# Side-chain substitutions in a minibinder against a CheY-like receiver domain

The surface covered by the binder comprised a helix bearing acidic and hydrophobic side chains, neighbouring polar loops and the start of another helix. It belonged to CheY, or a CheY-like receiver domain, from Bacteroidota. The binder was a 64-residue helical design. All structures and binding effects described here were computational predictions, not measurements.

Target sequence: MSVNGPIILIDDDADDLYLIRNIMADLNIENELRSFENGHQALDYLLVTVEKPLIIICDINMPLMNGIELRDTIDDNPYLKKKAIPFIFLSTSSNRSLIEQAYGSTIQGFYKKEHNYETFRTHINLIINYWKECLHPNNF

Starting binder: PTEEEKIEEIIKRIRIIRAFSRWLKINLKEKAEDLDSGFTRQDAIDYVDEIIKLAEEIKEILKQ

Here is the predicted structure of the unmutated complex.
Amino acid sequence: MSVNGPIILIDDDADDLYLIRNIMADLNIENELRSFENGHQALDYLLVTVEKPLIIICDINMPLMNGIELRDTIDDNPYLKKKAIPFIFLSTSSNRSLIEQAYGSTIQGFYKKEHNYETFRTHINLIINYWKECLHPNNF
Amino acid sequence: PTEEEKIEEIIKRIRIIRAFSRWLKINLKEKAEDLDSGFTRQDAIDYVDEIIKLAEEIKEILKQ
């Protein structure tokens, strides 16, 4: 079961990764955190790992391969698609066009990087605990 | 707390300030390009308030 599996965090900004890591530590989340600075690095890991990740939390606005392109690449790969790992976007942007584009694809959530630390912490906590409680296709 | 621990706590807050500053900048640039961006004046003030809070915490650590 992936409930104890790593959390995949994909974000091109080192300070964003640091902030989210700090929030997870604050929440006493014991899952391993696998951090990647772009979609290609994350894809390479996913293709070879024997680990069963709990979730993927992905920044939308990344250079080279944005978060939507990464999601589409995973959906187009039968091996990765069968893993059925929940895919959640985080975005600094309130851009309506980007939000509408994200919901044109299959996603398990879209959350704003919140301007309030405690609100953002609460959202991260809800996301992680929701998926820890869900029945996962890979669980049995 | 040791001097090294205090420095570590200050650096953590600096990194968070940089993240919030970058997010504020991105949203302000988007608002300048599209007034329907959904980013409000209050959202901008809230970012600034978080940055001020972090800076005040750094100042308090330095006083110790």

Each variant was built from, and compared with, the current lead, initially the starting binder.

## Arginine 15 to tyrosine

Predicted binding was essentially unaffected by changing arginine 15 to tyrosine. In the binder's first helix, Arg15 had formed a salt bridge with target Asp15, hydrogen-bonded to the Ala14 backbone and packed against Tyr18. Tyrosine simply packed against Asp15 and Tyr18, suggesting that surface contact could replace the polar interactions.

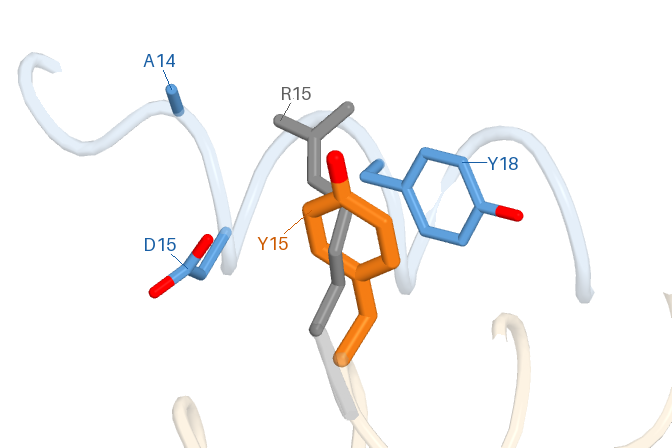
Arginine 15 to tyrosine, with the old side chain gray, the new one orange and target Ala14, Asp15 and Tyr18 blue. Each close-up shows one of several predicted models, with close polar atoms joined by dashes; some don't hold up in repeat predictions, and the text doesn't count them.

## Phenylalanine 20 to leucine

Phenylalanine 20 to leucine made for an unchanged binder in the predictions. This first-helix position exchanged packing against target Leu19 and Tyr117 for contact with His115. A smaller hydrophobic side chain apparently sufficed.

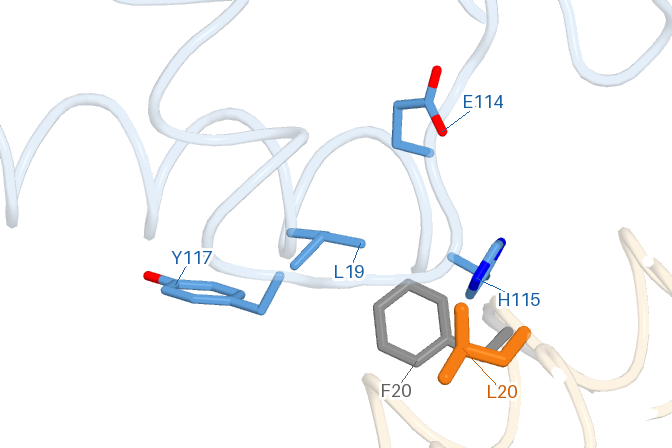
Phenylalanine 20 to leucine, with target Leu19, His115 and Tyr117.

## Glutamate 50 to lysine

Glutamate 50 to lysine likely gave a poorer binder than the current lead. From the second helix, Glu50 had hydrogen-bonded to and packed against target Asn116. Lysine reversed the charge and could not accept a hydrogen bond, but the complex was too uncertain to assign new contacts.

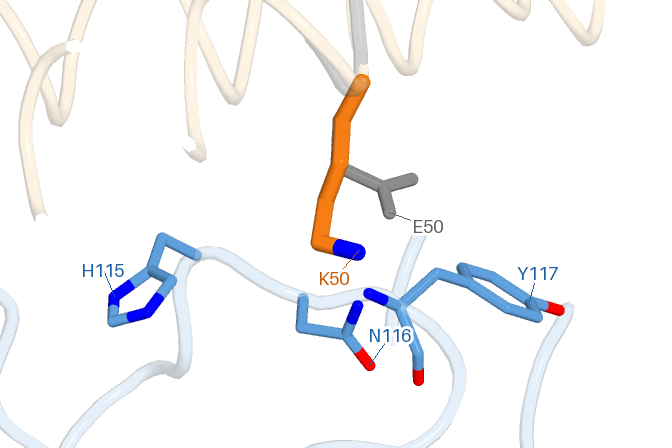
Glutamate 50 to lysine, laid onto the earlier pose, with target His115, Asn116 and Tyr117.

## Aspartate 46 to glutamate

The aspartate 46 to glutamate variant paralleled the current lead in predicted binding. Both acids, projecting from the second helix, hydrogen-bonded to and packed against target His115, so the extra length seemed easily accommodated.

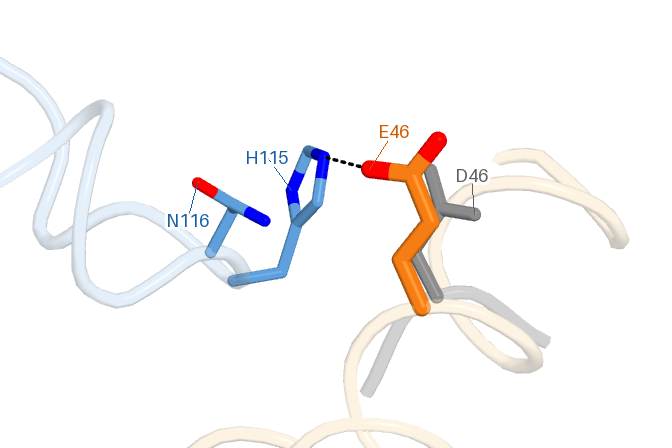
Aspartate 46 to glutamate, with target His115 and Asn116.

## Glutamate 50 to arginine

Incorporating glutamate 50 to arginine reduced predicted affinity. Arginine packed against target Tyr117 and formed a salt bridge with Glu118, but left Asn116, while binder Asp46 lost its hold on His115. The new charge pair apparently did not compensate for disturbing this loop's contacts.

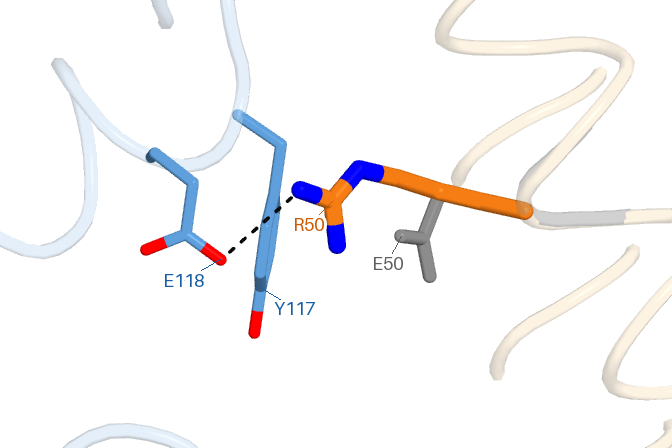
Glutamate 50 to arginine, with the old binder laid onto the new pose beside target Tyr117 and Glu118.

## Alanine 19 to valine

For alanine 19 to valine, the computed result was a gain in binding, and this variant became the current lead. The first-helix alanine had touched only target Asp15, whereas valine also reached target Leu19, plausibly burying more hydrophobic surface. Binder Glu50 meanwhile shifted its hydrogen bond from target Asn116 to the Tyr117 backbone.

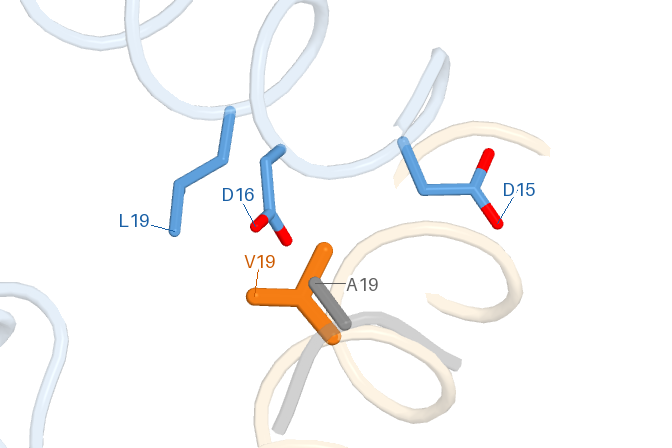
Alanine 19 to valine, with target Asp15, Asp16 and Leu19.

## Arginine 15 to alanine and glutamate 30 to aspartate

Predicted binding suffered with arginine 15 to alanine and glutamate 30 to aspartate together. Binder Ala15 still touched target Tyr18 but lost Asp15, while Asp30, on the same helix, preserved the hydrogen bond to target Ser93. The contacts cast suspicion on the alanine, although this pair could not separate the effects.

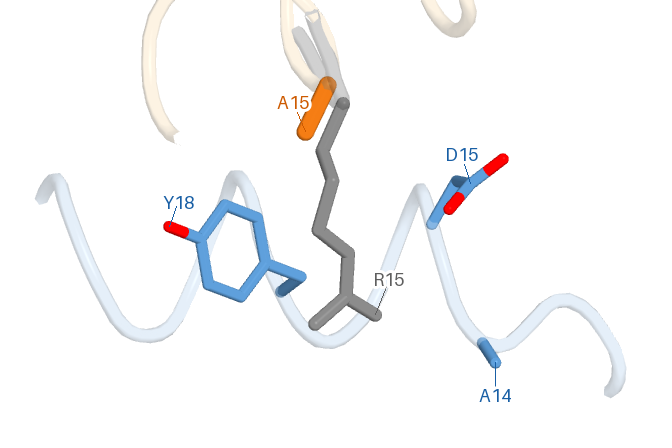
Arginine 15 to alanine, with target Ala14, Asp15 and Tyr18.

## Tryptophan 23 to glutamine and tyrosine 47 to serine

Tryptophan 23 to glutamine with tyrosine 47 to serine made for a worse predicted binder. Central to the interface, binder Trp23 had hydrogen-bonded to target Asp16 and packed against Asp16, Leu19, Thr92, Lys113, Glu114 and Phe120. Glutamine retained only Thr92. On the second helix, Ser47 still touched target His115, as tyrosine had. Losing the broad indole ring was the likelier cause, though neither substitution was tested alone.

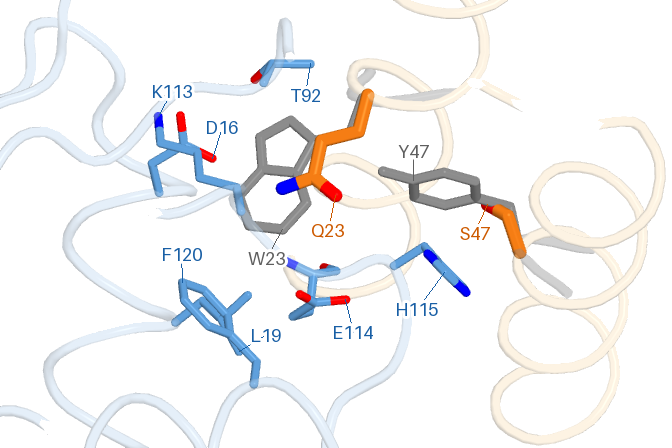
Tryptophan 23 to glutamine and tyrosine 47 to serine, with target Asp16, Leu19, Thr92, His115 and Phe120.

## Phenylalanine 20 to histidine and aspartate 46 to glutamate

Combining phenylalanine 20 to histidine with aspartate 46 to glutamate likely gave a far poorer binder. In the current lead, Phe20 lay against target His115, Asn116 and Tyr117. Histidine kept only His115, and binder Glu50 lost its contacts too. Glu46 still engaged target His115 and had been neutral in the starting binder, which pointed tentatively to the polar ring at position 20.

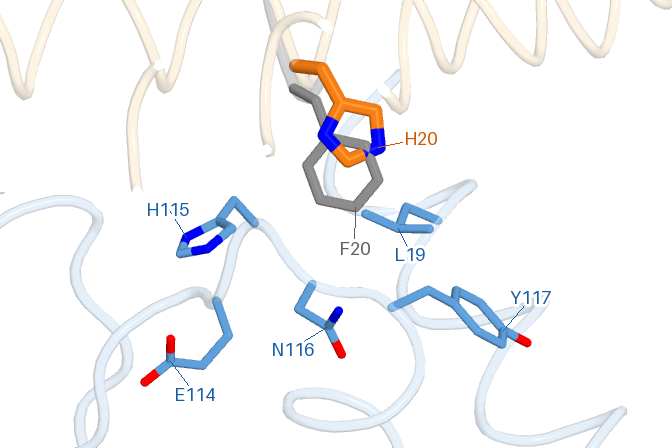
Phenylalanine 20 to histidine, with target His115, Asn116 and Tyr117.

## Glutamine 42 to glutamate

The glutamine 42 to glutamate variant matched the current lead in modelled binding. Neither side chain at this second-helix position made lasting contact with the target. Neighbouring binder Asp43 gained a salt bridge with target Lys112, without evident benefit.

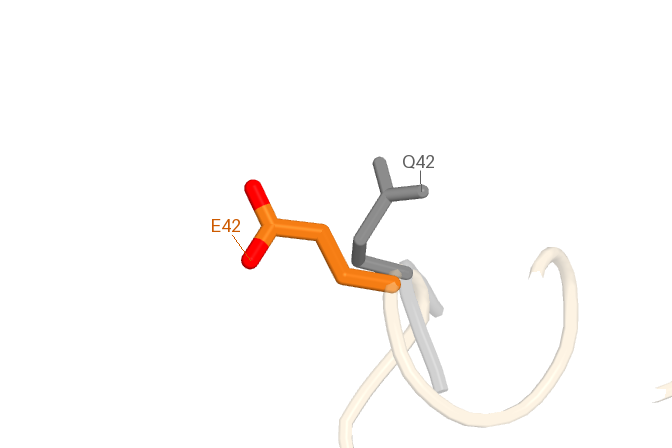
Glutamine 42 to glutamate, with no target residue near enough to be drawn.

## Isoleucine 26 to glutamate

Introducing isoleucine 26 to glutamate did not appreciably alter predicted affinity. The first-helix isoleucine had only grazed target Thr92, and glutamate hydrogen-bonded to it. The cost of desolvating a carboxylate may have offset that bond.

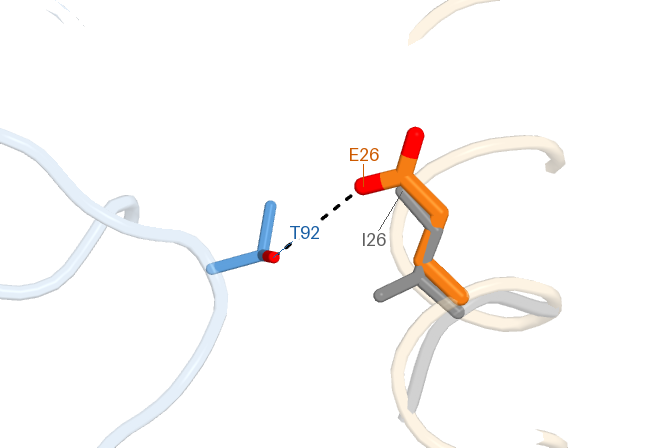
Isoleucine 26 to glutamate, with target Thr92.

## Glutamate 50 to histidine

For glutamate 50 to histidine, the computed result was a loss in binding. Histidine preserved the packing against target Asn116 and the hydrogen bond to the Tyr117 backbone, and added packing against Tyr117. These contacts did not explain the decline, although every replacement here had removed a negative charge.

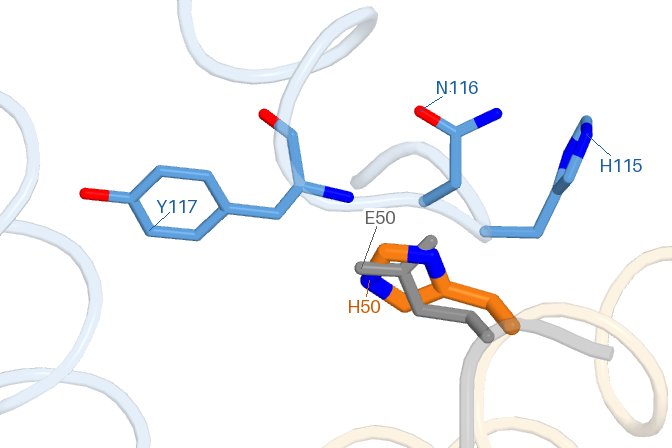
Glutamate 50 to histidine, with target His115, Asn116 and Tyr117.

## Phenylalanine 20 to arginine

Predicted binding suffered severely on changing phenylalanine 20 to arginine. No reliable arrangement of the complex emerged. Given the leucine and histidine variants, the site beside target His115, Asn116 and Tyr117 appeared to prefer a nonpolar occupant.

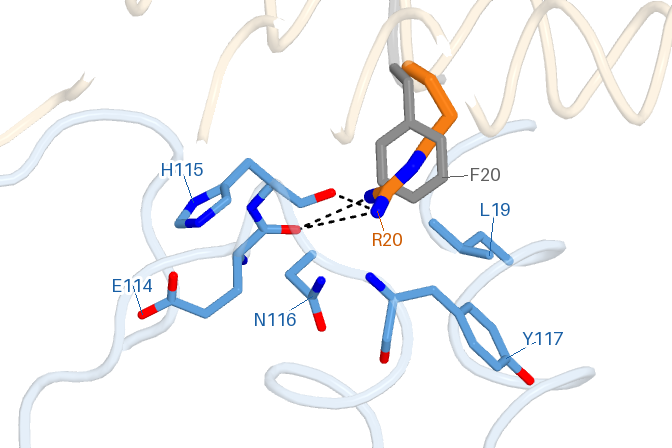
Phenylalanine 20 to arginine, with target Leu19, His115, Asn116 and Tyr117.

## Aspartate 34 to leucine

Aspartate 34 to leucine left the predicted binding much as it was. In the binder's loop, aspartate had scarcely reached target Asn95, and leucine packed against it. A polar partner at the interface's edge probably offered little hydrophobic reward.

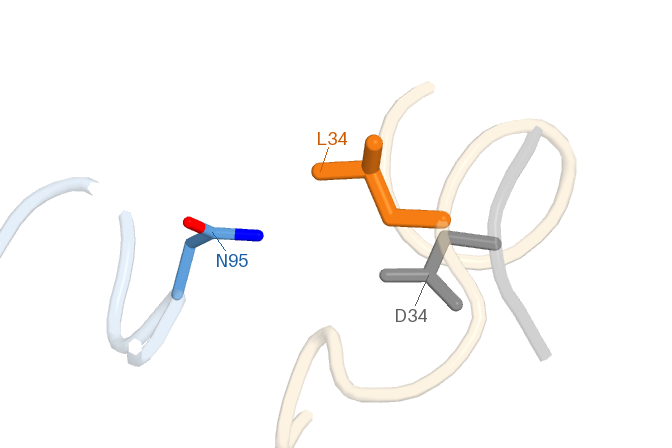
Aspartate 34 to leucine, with target Asn95.

## Arginine 15 to alanine

Arginine 15 to alanine alone likely gave a poorer binder than the current lead. Alanine again kept target Tyr18 and lost the salt bridge with Asp15, while binder Lys12 slipped off Tyr18. Since tyrosine had been tolerated without that bridge, lost contact surface seemed a better explanation than lost charge.

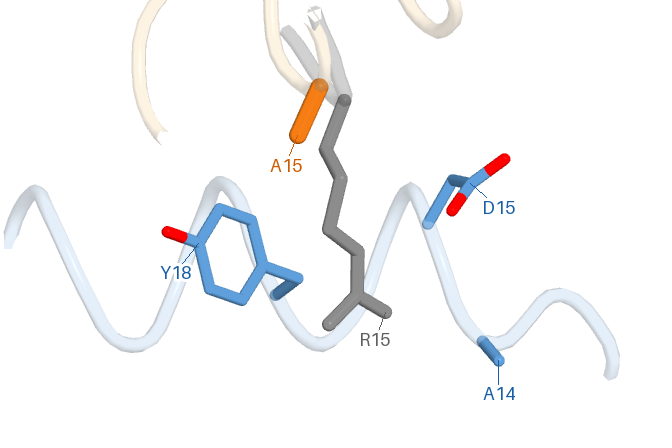
Arginine 15 to alanine, with target Ala14, Asp15 and Tyr18.

## Arginine 15 to valine and isoleucine 26 to glutamate

The variant pairing arginine 15 to valine with isoleucine 26 to glutamate outperformed the current lead in predicted binding and replaced it. Valine gave up the salt bridge but, unlike alanine, packed against both target Asp15 and Tyr18. Binder Glu26 hydrogen-bonded to target Thr92, and Glu50 regained its bond to target Asn116. Glu26 alone had been neutral, suggesting that valine mattered, either by itself or in combination.

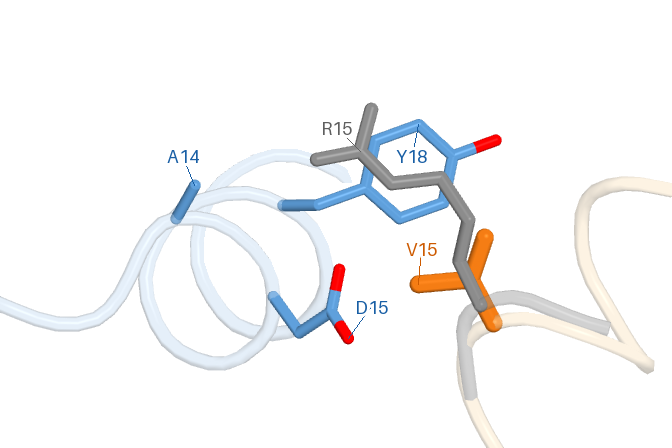
Arginine 15 to valine, with target Ala14, Asp15 and Tyr18.

## Glutamate 50 to histidine in the new lead

Incorporating glutamate 50 to histidine again reduced predicted affinity. Histidine packed against target Asn116 but lost glutamate's hydrogen bonds to Asn116 and the Tyr117 backbone, and binder Asp46 no longer bonded to target His115. The carboxylate thus seemed preferable in both backgrounds.

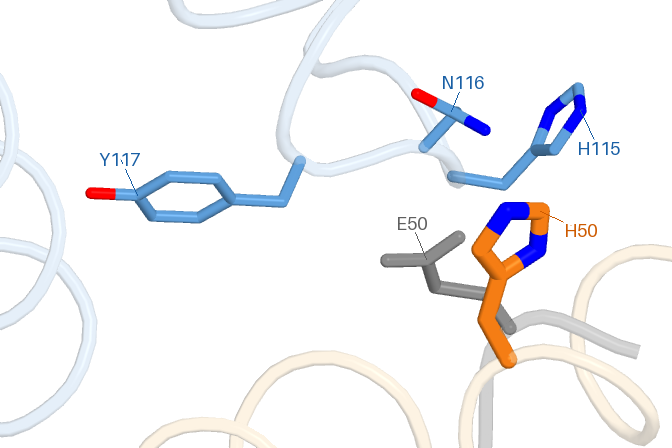
Glutamate 50 to histidine, with target His115, Asn116 and Tyr117.

## Isoleucine 16 to phenylalanine

For isoleucine 16 to phenylalanine, the computed result was a large gain in binding, and the variant became the current lead. The first-helix isoleucine had packed against target Leu19 and Tyr117. Phenylalanine kept both and extended to Tyr18 and Asn22, while binder Phe20 gained contact with target Leu19 and Asn116. The larger ring probably filled this partly aromatic patch more completely.

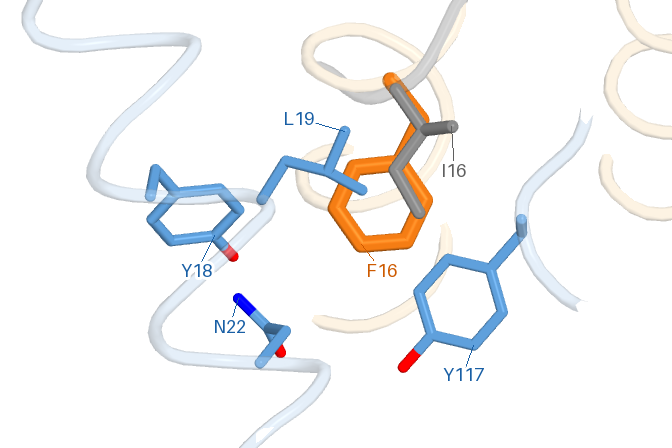
Isoleucine 16 to phenylalanine, with target Tyr18, Leu19, Asn22 and Tyr117.

## The final design

The best design overall carried arginine 15 to valine, isoleucine 16 to phenylalanine, alanine 19 to valine and isoleucine 26 to glutamate. Its interface was modelled with confidence, and it was predicted to bind far better than the starting binder.

Final binder: PTEEEKIEEIIKRIVFIRVFSRWLKENLKEKAEDLDSGFTRQDAIDYVDEIIKLAEEIKEILKQ

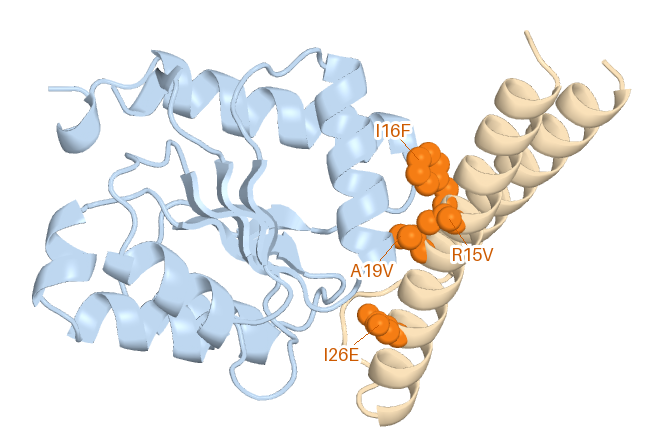
The final complex, with the target pale blue, the binder pale orange and the substituted side chains as orange spheres.

## What the target wanted from a binder

The predictions favored hydrophobic coverage of target Tyr18, Leu19 and Tyr117, supplied by phenylalanine at binder position 16, valine at 15 and 19, and a nonpolar residue at 20. Binder Trp23 appeared worth keeping for its broad packing and its bond to target Asp16.

Polar contacts framed this core. Binder Arg18 and Arg22, never varied, paired with the target's acidic Asp13, Asp15 and Asp16. Binder Glu26, Asn27 and Glu30 bonded to target Thr92 and Ser93, while Asp46, Tyr47 and Glu50 lay along the stretch from target Lys113 to Tyr117. Binder positions 34, 42 and 46 tolerated the substitutions tried singly.

The predictions favored keeping glutamate at binder position 50, and avoiding lysine, arginine or histidine there, alanine at 15, and arginine or probably histidine at 20.